User: What surface does this 69-residue minibinder cover on its target, a retrotransposon gag domain-containing protein from Tetracentron sinense?

Target: MKGADTKIPPKFKCPEHSKYNGKGCPLAHLKLYIGSLSDFIDNEPLLLQLFQRSLTEEALDWYSTIDHTKLKVWRDPAEVFLDHFRFNTTDVANRMDVQRMYKKNTETFKQYAHIWRGVAARVKHLMTETEMVSTFISTLKQPYYGYLLGYYASNFATIVHIGDGIDDEIKTGKLADYEYLHNMFEQQTAANATTKRLANGRRDNGKKEGDI

Starting binder: RRRRRRRRRRRWERLLKRYEELFEEMQDLRRNGGSTNDPTFQELMEELMDVFDEMAEVMIEEKEEAAEQ

A model of the two together, with the target as the first chain:
Amino acid sequence: MKGADTKIPPKFKCPEHSKYNGKGCPLAHLKLYIGSLSDFIDNEPLLLQLFQRSLTEEALDWYSTIDHTKLKVWRDPAEVFLDHFRFNTTDVANRMDVQRMYKKNTETFKQYAHIWRGVAARVKHLMTETEMVSTFISTLKQPYYGYLLGYYASNFATIVHIGDGIDDEIKTGKLADYEYLHNMFEQQTAANATTKRLANGRRDNGKKEGDI
Amino acid sequence: RRRRRRRRRRRWERLLKRYEELFEEMQDLRRNGGSTNDPTFQELMEELMDVFDEMAEVMIEEKEEAAEQ
């Protein structure tokens, strides 16, 4: 049942401000929304109508799934919005978080890469593919860092595939298969002599400090 | 832990009720012909913005407590 006569101005212009995409603080969004519409705070039909326009991406998708016939006063959508995003969207990472991560000795390369990508996806200003690859490589230690230095132009999936392969070679001892590694390296990067040194010399030291 | 959680829940409920009261007072002022430039309306809006900030603090505390587990 509609509540009151409409008070929508004939030439109303929607305020310009960033839309809420489901990430970040939902209360910050409500502050901006209510503040921008203070002149119309007594016009609940307008507040209800414009609230949907203030949402985008994941937040708009969610809002389109709820039963709008039960949203009759401004309190209804505000409360449902806060309840939904209070539990689902409060964990926003910054770039320092992804830069300070490191692979633990208890993790495979693939496990670390997936954890890292999950955190990177929540960085407030989305990273380009190039930024993700370069930042991810910068968090790595040997032997991964040395092998992956030449792949800044690659995509993230390729980096994960190569790092997973390095794990397999370490676990199986096939790092002694110099000809296989040499042929693979020649195909991927011809300019870096560091890989040849790593393949040649480090196995017979008896060390396993994680340099392999 | 349980005592922090109960205190936080009661604070959230008080803040939500205060938000509703402030919002209704601003609506009533407008329905009675009050201007949004009126100092009374501006004071209510400022107080509402403070309530939203306090609610955000509660959300941060809740997330921090969950991370301790």
């Amino acid at each position: 049942m509609k509540g009151a006569d409409t008070k929508i101005p004939p030439k109303f212009k929607c305020p310009e401000h960033s839309k809420y995409n489901g990430k970040g603080c939902p209360l910050a969004h409500l502050k901006l929304y209510i503040g921008s519409l203070s002149d119309f705070i007594d016009n609940e039909p307008l507040l209800l109508q414009l609230f949907q326009r203030s949402l985008t991406e994941e937040a708009l998708d969610w809002y389109s799934t709820i039963d709008h016939t039960k949203l009759k006063v401004w309190r209804d959508p505000a409360e449902v919005f806060l309840d939904h995003f209070r539990f689902n969207t409060t964990d926003v990472a910054n770039r320092m978080d992804v830069q300070r991560m490191y692979k633990k000795n208890t993790e495979t390369f693939k496990q670390y890469a997936h954890i890292w990508r999950g955190v990177a996806a929540r960085v407030k200003h989305l990273m380009t593919e190039t930024e993700m690859v370069s930042t991810f490589i910068s968090t790595l230690k040997q032997p991964y860092y040395g092998y992956l230095l030449g792949y800044y132009a690659s995509n993230f999936a390729t980096i994960v595939h190569i790092g997973d392969g390095i794990d397999d070679e370490i676990k199986t001892g096939k790092l002694a298969d110099y000809e296989y590694l040499h042929n693979m390296f020649e195909q991927q990067t011809a300019a870096n002599a560091t890989t040849k040194r790593l393949a040649n010399g480090r196995r017979d030291n008896g060390k396993k400090e994680g340099d392999i | 832990r349980r005592r922090r959680r109960r205190r936080r829940r009661r604070r959230w409920e008080r803040l939500l009720k205060r938000y509703e009261e402030l919002f209704e007072e601003m609506q009533d002022l407008r329905r009675n012909g009050g201007s949004t430039n009126d100092p009374t309306f501006q004071e209510l809006m400022e107080e509402l913005m403070d309530v939203f900030d306090e609610m955000a603090e509660v959300m941060i505390e809740e997330k921090e407590e969950a991370a301790e587990q």

Model: Its two helices cover a largely helical surface. The target's L27, I34, I41, L47 and W74 offer hydrophobic contacts, bordered by its charged K31, E44, R75 and R86. All structures and binding effects here are model predictions, untested by any assay.

User: Would you expect a mutant with L16F, Q27K and Q42E to bind less well than the start?

Model: No, better binding is expected. In the binder's first helix, F16 reaches target R75 and E79, where leucine had no steady contact. K27 trades hydrogen bonds to target E44 and the I41 backbone for a salt bridge with E44, suiting this acidic patch. Binder E42 only grazes the target. No mutation can be credited alone, and all three carry forward.

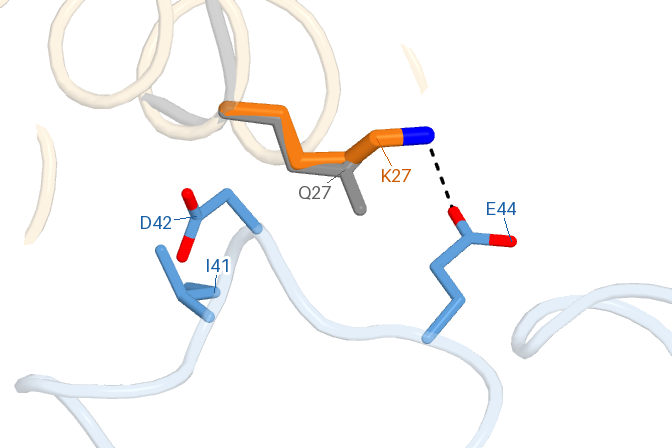
Q27K beside target I41, D42 and E44, with the old side chain gray, the new one orange and target residues blue. Each close-up shows one of several predicted models, with close polar atoms joined by dashes; a bond that most other predictions lack is treated as absent in the text.

User: Is M59Q predicted to give a stronger binder, a weaker one, or no change?

Model: Stronger, by prediction, so it stays. In the second helix, methionine lay against target P26, L27 and R86. The pose shifts, and glutamine keeps R86 while hydrogen bonding to target T89 and the L82 backbone. A polar tip seems to suit this spot.

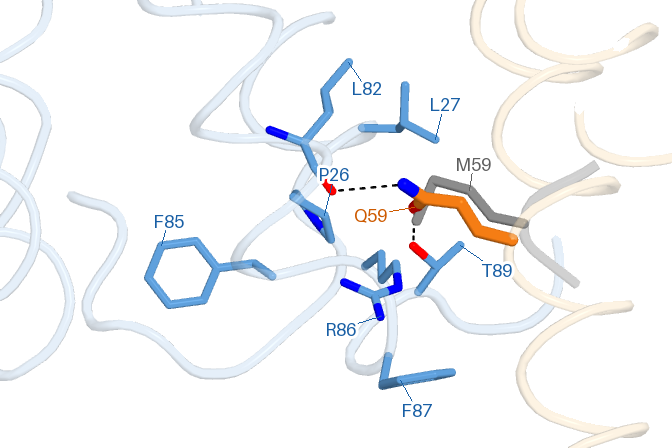
M59Q among target P26, L27, L82, R86 and T89.

User: Where does E20D with R31K and A56E land relative to the best design so far?

Model: On par in the predictions, so none is kept. Binder D20 retains the salt bridge to target R75, and position 31 stays peripheral. Binder E56 adds target C25, R122 and a hydrogen bond to T90 to alanine's L27 contact, without net benefit.

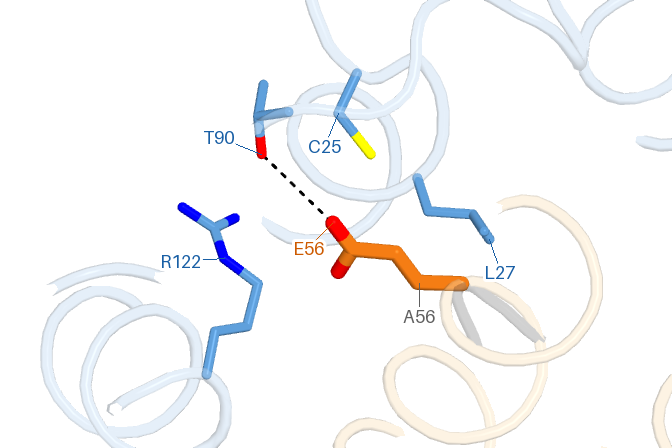
A56E with target C25, L27, T90 and R122.

User: What happens to predicted binding with W12Q, Y19W and K63M?

Model: It likely drops sharply, and the mutant is discarded. Binder Q12 loses tryptophan's contact with target L82. Binder W19 reaches target A78 and L82 but loses tyrosine's hydrogen bond to W74. Binder M63 still touches target F87 but cannot make lysine's hydrogen bonds to the F87 and T89 backbone. Any of these losses could matter.

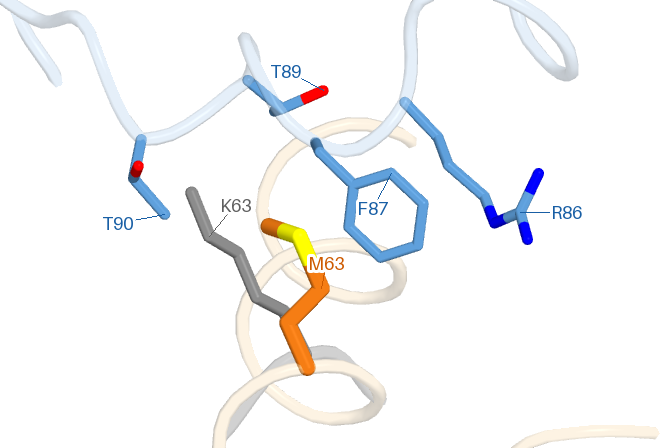
K63M near target R86, F87, T89 and T90.

User: What do E13Y and E20D do to the strength of the complex?

Model: Nothing notable is predicted, and neither is kept. Binder position 13 has no steady target contact either way, and the shorter acid at 20 still pairs with target R75.

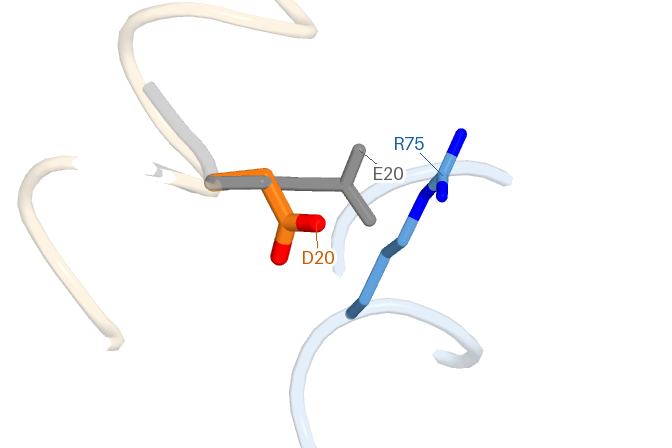
E20D beside target R75.

User: Is the mutant with F16M, A56H and Q59L expected to bind less well than the best design so far?

Model: Yes, weaker binding is predicted, so these mutations are dropped. Binder M16 keeps target E79 but loses R75, and binder H56 leaves target L27 for C25 and L126. Leucine at 59 cannot form glutamine's hydrogen bonds, a plausible cost since methionine also fared worse there, though this mutant doesn't isolate it.

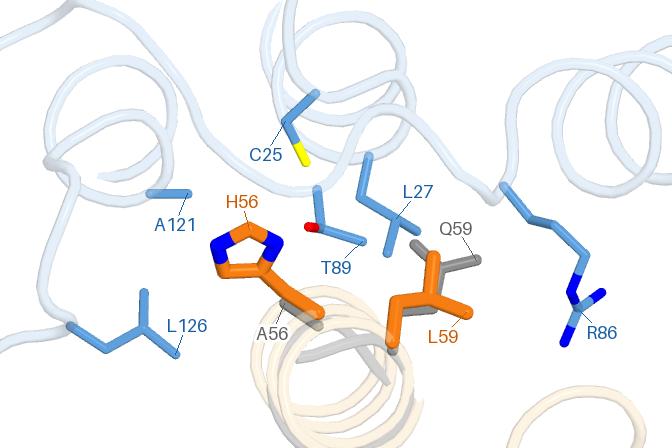
Q59L and A56H with target C25, L27, R86, T89 and L126.

User: How would you sort F52M: stronger, weaker or unchanged?

Model: Unchanged, as modelled, so it is not adopted here. Like phenylalanine, this second-helix methionine nestles against target L27, L30 and K31. It also reaches target I34, as binder Y19 now does. Either hydrophobic side chain appears to serve.

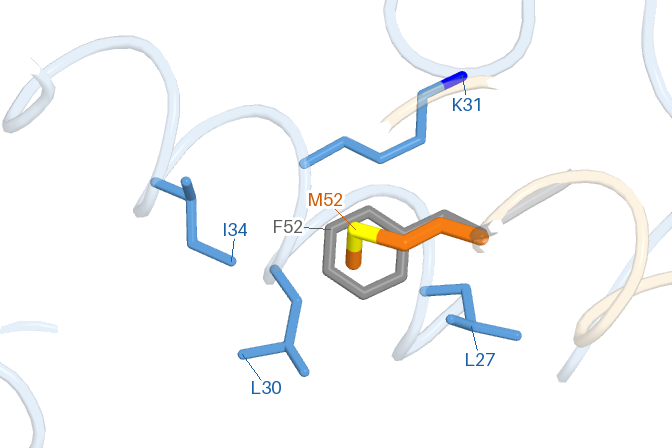
F52M against target L27, L30, K31 and I34.

User: And where does M26L together with F52M land?

Model: Above the best design so far in predicted binding, and both carry forward. Binder L26 rests on target I41 as methionine did, and binder M52 again adds target I34. Since F52M alone was neutral, the gain points to M26L or the pairing. The less flexible leucine may fit better, but the contacts don't explain it.

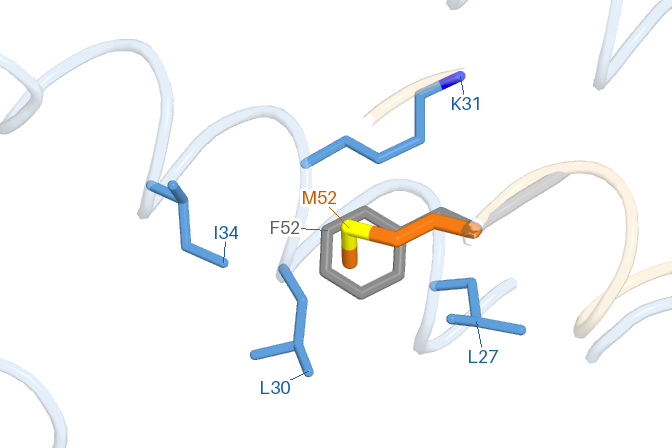
F52M with target L27, L30, K31 and I34.

User: What happens to modelled binding with A56E alone?

Model: It likely stays put, so alanine remains. Glutamate keeps target L27, adds C25 and forms a salt bridge with K31, while binder Q59 loses its hydrogen bond to target T89. These changes may offset each other.

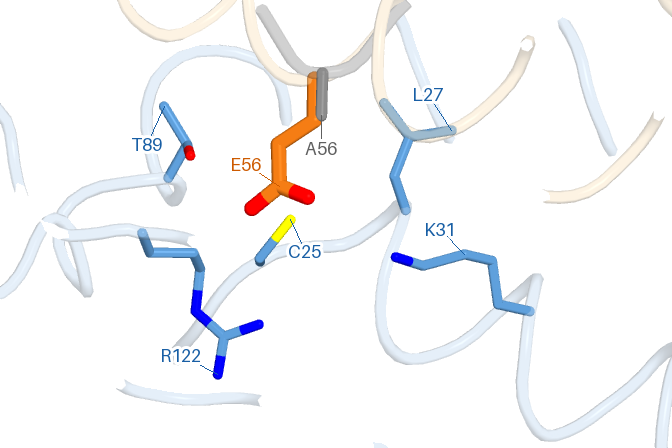
A56E near target C25, L27, K31 and T89.

User: What do F16Q and F23W do to the complex?

Model: They are predicted to weaken it greatly and are rejected. Binder Q16 keeps target R75 but loses E79. Binder W23 retains phenylalanine's contacts with target I41, L47 and W74, adding I34 and a hydrogen bond to E44. However, the pose shifts, separating binder W12 from target L82 and breaking binder Y19's hydrogen bond to target W74. The larger ring may displace the helix, though F16Q could also be responsible.

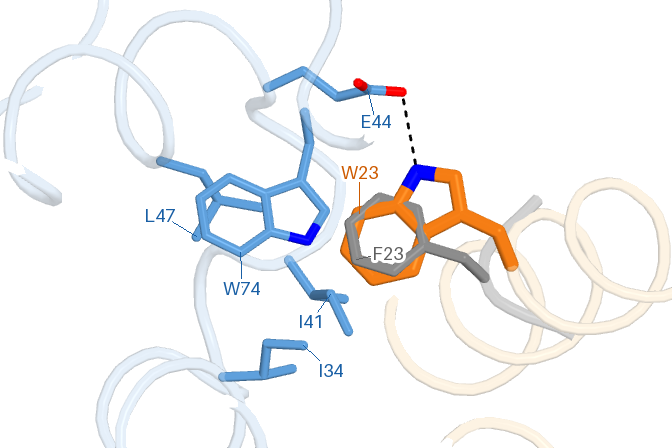
F23W among target I34, I41, E44, L47 and W74.

User: Would you expect E20D with L48F to bind less well than the best design so far?

Model: No, comparable binding is expected, and neither is retained. Binder D20 again pairs with target R75. Binder F48 presses on target I34, which leucine only brushed, but binder Y19 and M52 lose that residue, so one contact seems merely to replace others.

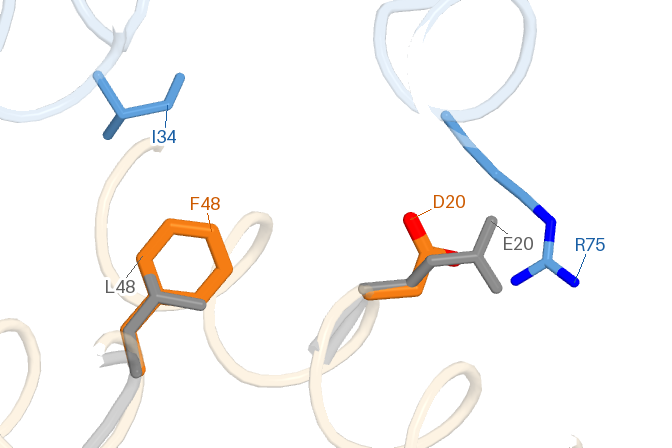
E20D and L48F with target R75 and I34.

User: Stronger, weaker or no change for M49N, D53Y and E62M?

Model: Weaker, the model predicts, so they are set aside. Binder D53 and E62 lose their salt bridges to target K31 and R86. The new tyrosine meets target V92 and K124, while the methionine hardly reaches F87. Binder N49 keeps target K31 and adds L126, but binder M45 loses target I34 and S38. Removing acids opposite basic residues is a plausible cause.

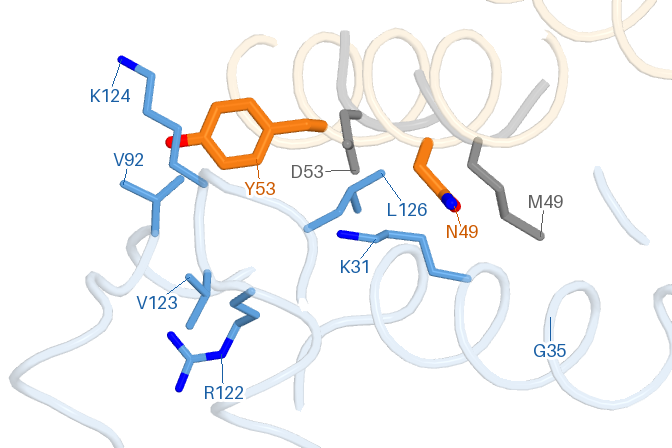
D53Y and M49N near target K31, V92, K124 and L126.

User: Where does K27H with M49L land?

Model: Below the best design so far, by prediction, so neither is kept. Binder H27 hydrogen bonds to the target's D42 backbone but loses the E44 salt bridge, whereas binder L49 preserves methionine's contact with target K31. Histidine, shorter than lysine and mostly uncharged, is the likelier cause.

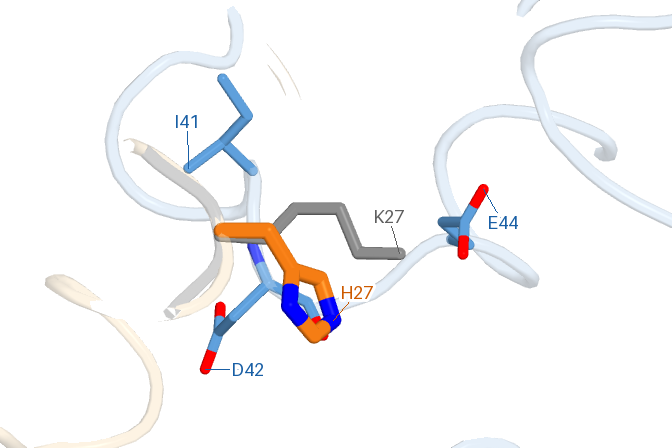
K27H beside target I41, D42 and E44.

User: What happens to computed binding with E46N?

Model: It likely holds steady, and E46 stays. Neither side chain at this second-helix position steadily touches the target. Binder Q59's hydrogen bond to target T89 disappears, suggesting that bond is dispensable.

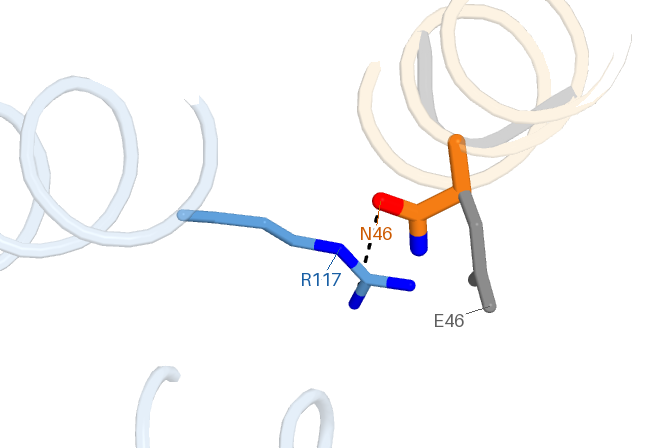
E46N with target R117.

User: What do R7M, E13Y and A56E do to the strength of the complex?

Model: Nothing notable is predicted, so none is adopted. Binder positions 7 and 13 lack steady target contacts before and after. Binder E56 again gains target C25 and the K31 salt bridge as binder Q59 loses its bond to target T89.

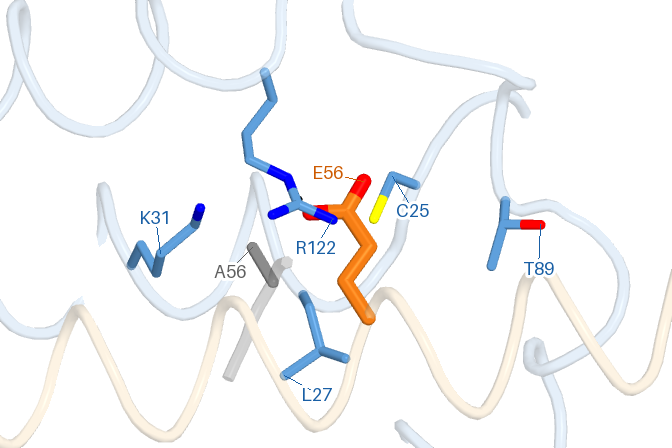
A56E beside target C25, L27, K31 and T89.

User: Which design is best overall, and what does this target want?

Model: The one carrying L16F, M26L, Q27K, Q42E, F52M and M59Q, predicted to bind far better than the start, with a confidently modelled interface.

Final binder: RRRRRRRRRRRWERLFKRYEELFEELKDLRRNGGSTNDPTFEELMEELMDVMDEMAEVQIEEKEEAAEQ

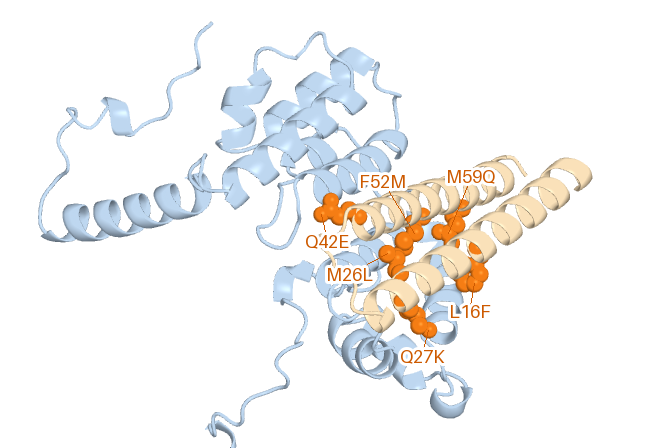
The final complex, with the target pale blue, the binder pale orange and side chains differing from the start as orange spheres.

The predictions favor a hydrophobic center: binder F23 against target I41, L47 and W74, binder L26 on target I41, and methionine or phenylalanine at binder 52 across target L27, L30 and I34. The binder's aromatic W12, F16 and Y19 extend this toward target L82, R75 and W74, respectively.

Around that center, they favor complementary charges: lysine at binder 27 for target E44, and acids at binder 20, 53 and 62 for target R75, K31 and R86. Binder Q59, the clearest single gain, and K63 supply hydrogen bonds to the target backbone.

They argue against a hydrophobic residue at 59 and, less certainly because those mutations came in groups, against enlarging F23, replacing the first helix's other aromatics or removing salt bridges and backbone hydrogen bonds. Extra contacts from binder 48 or 56 bring no predicted gain.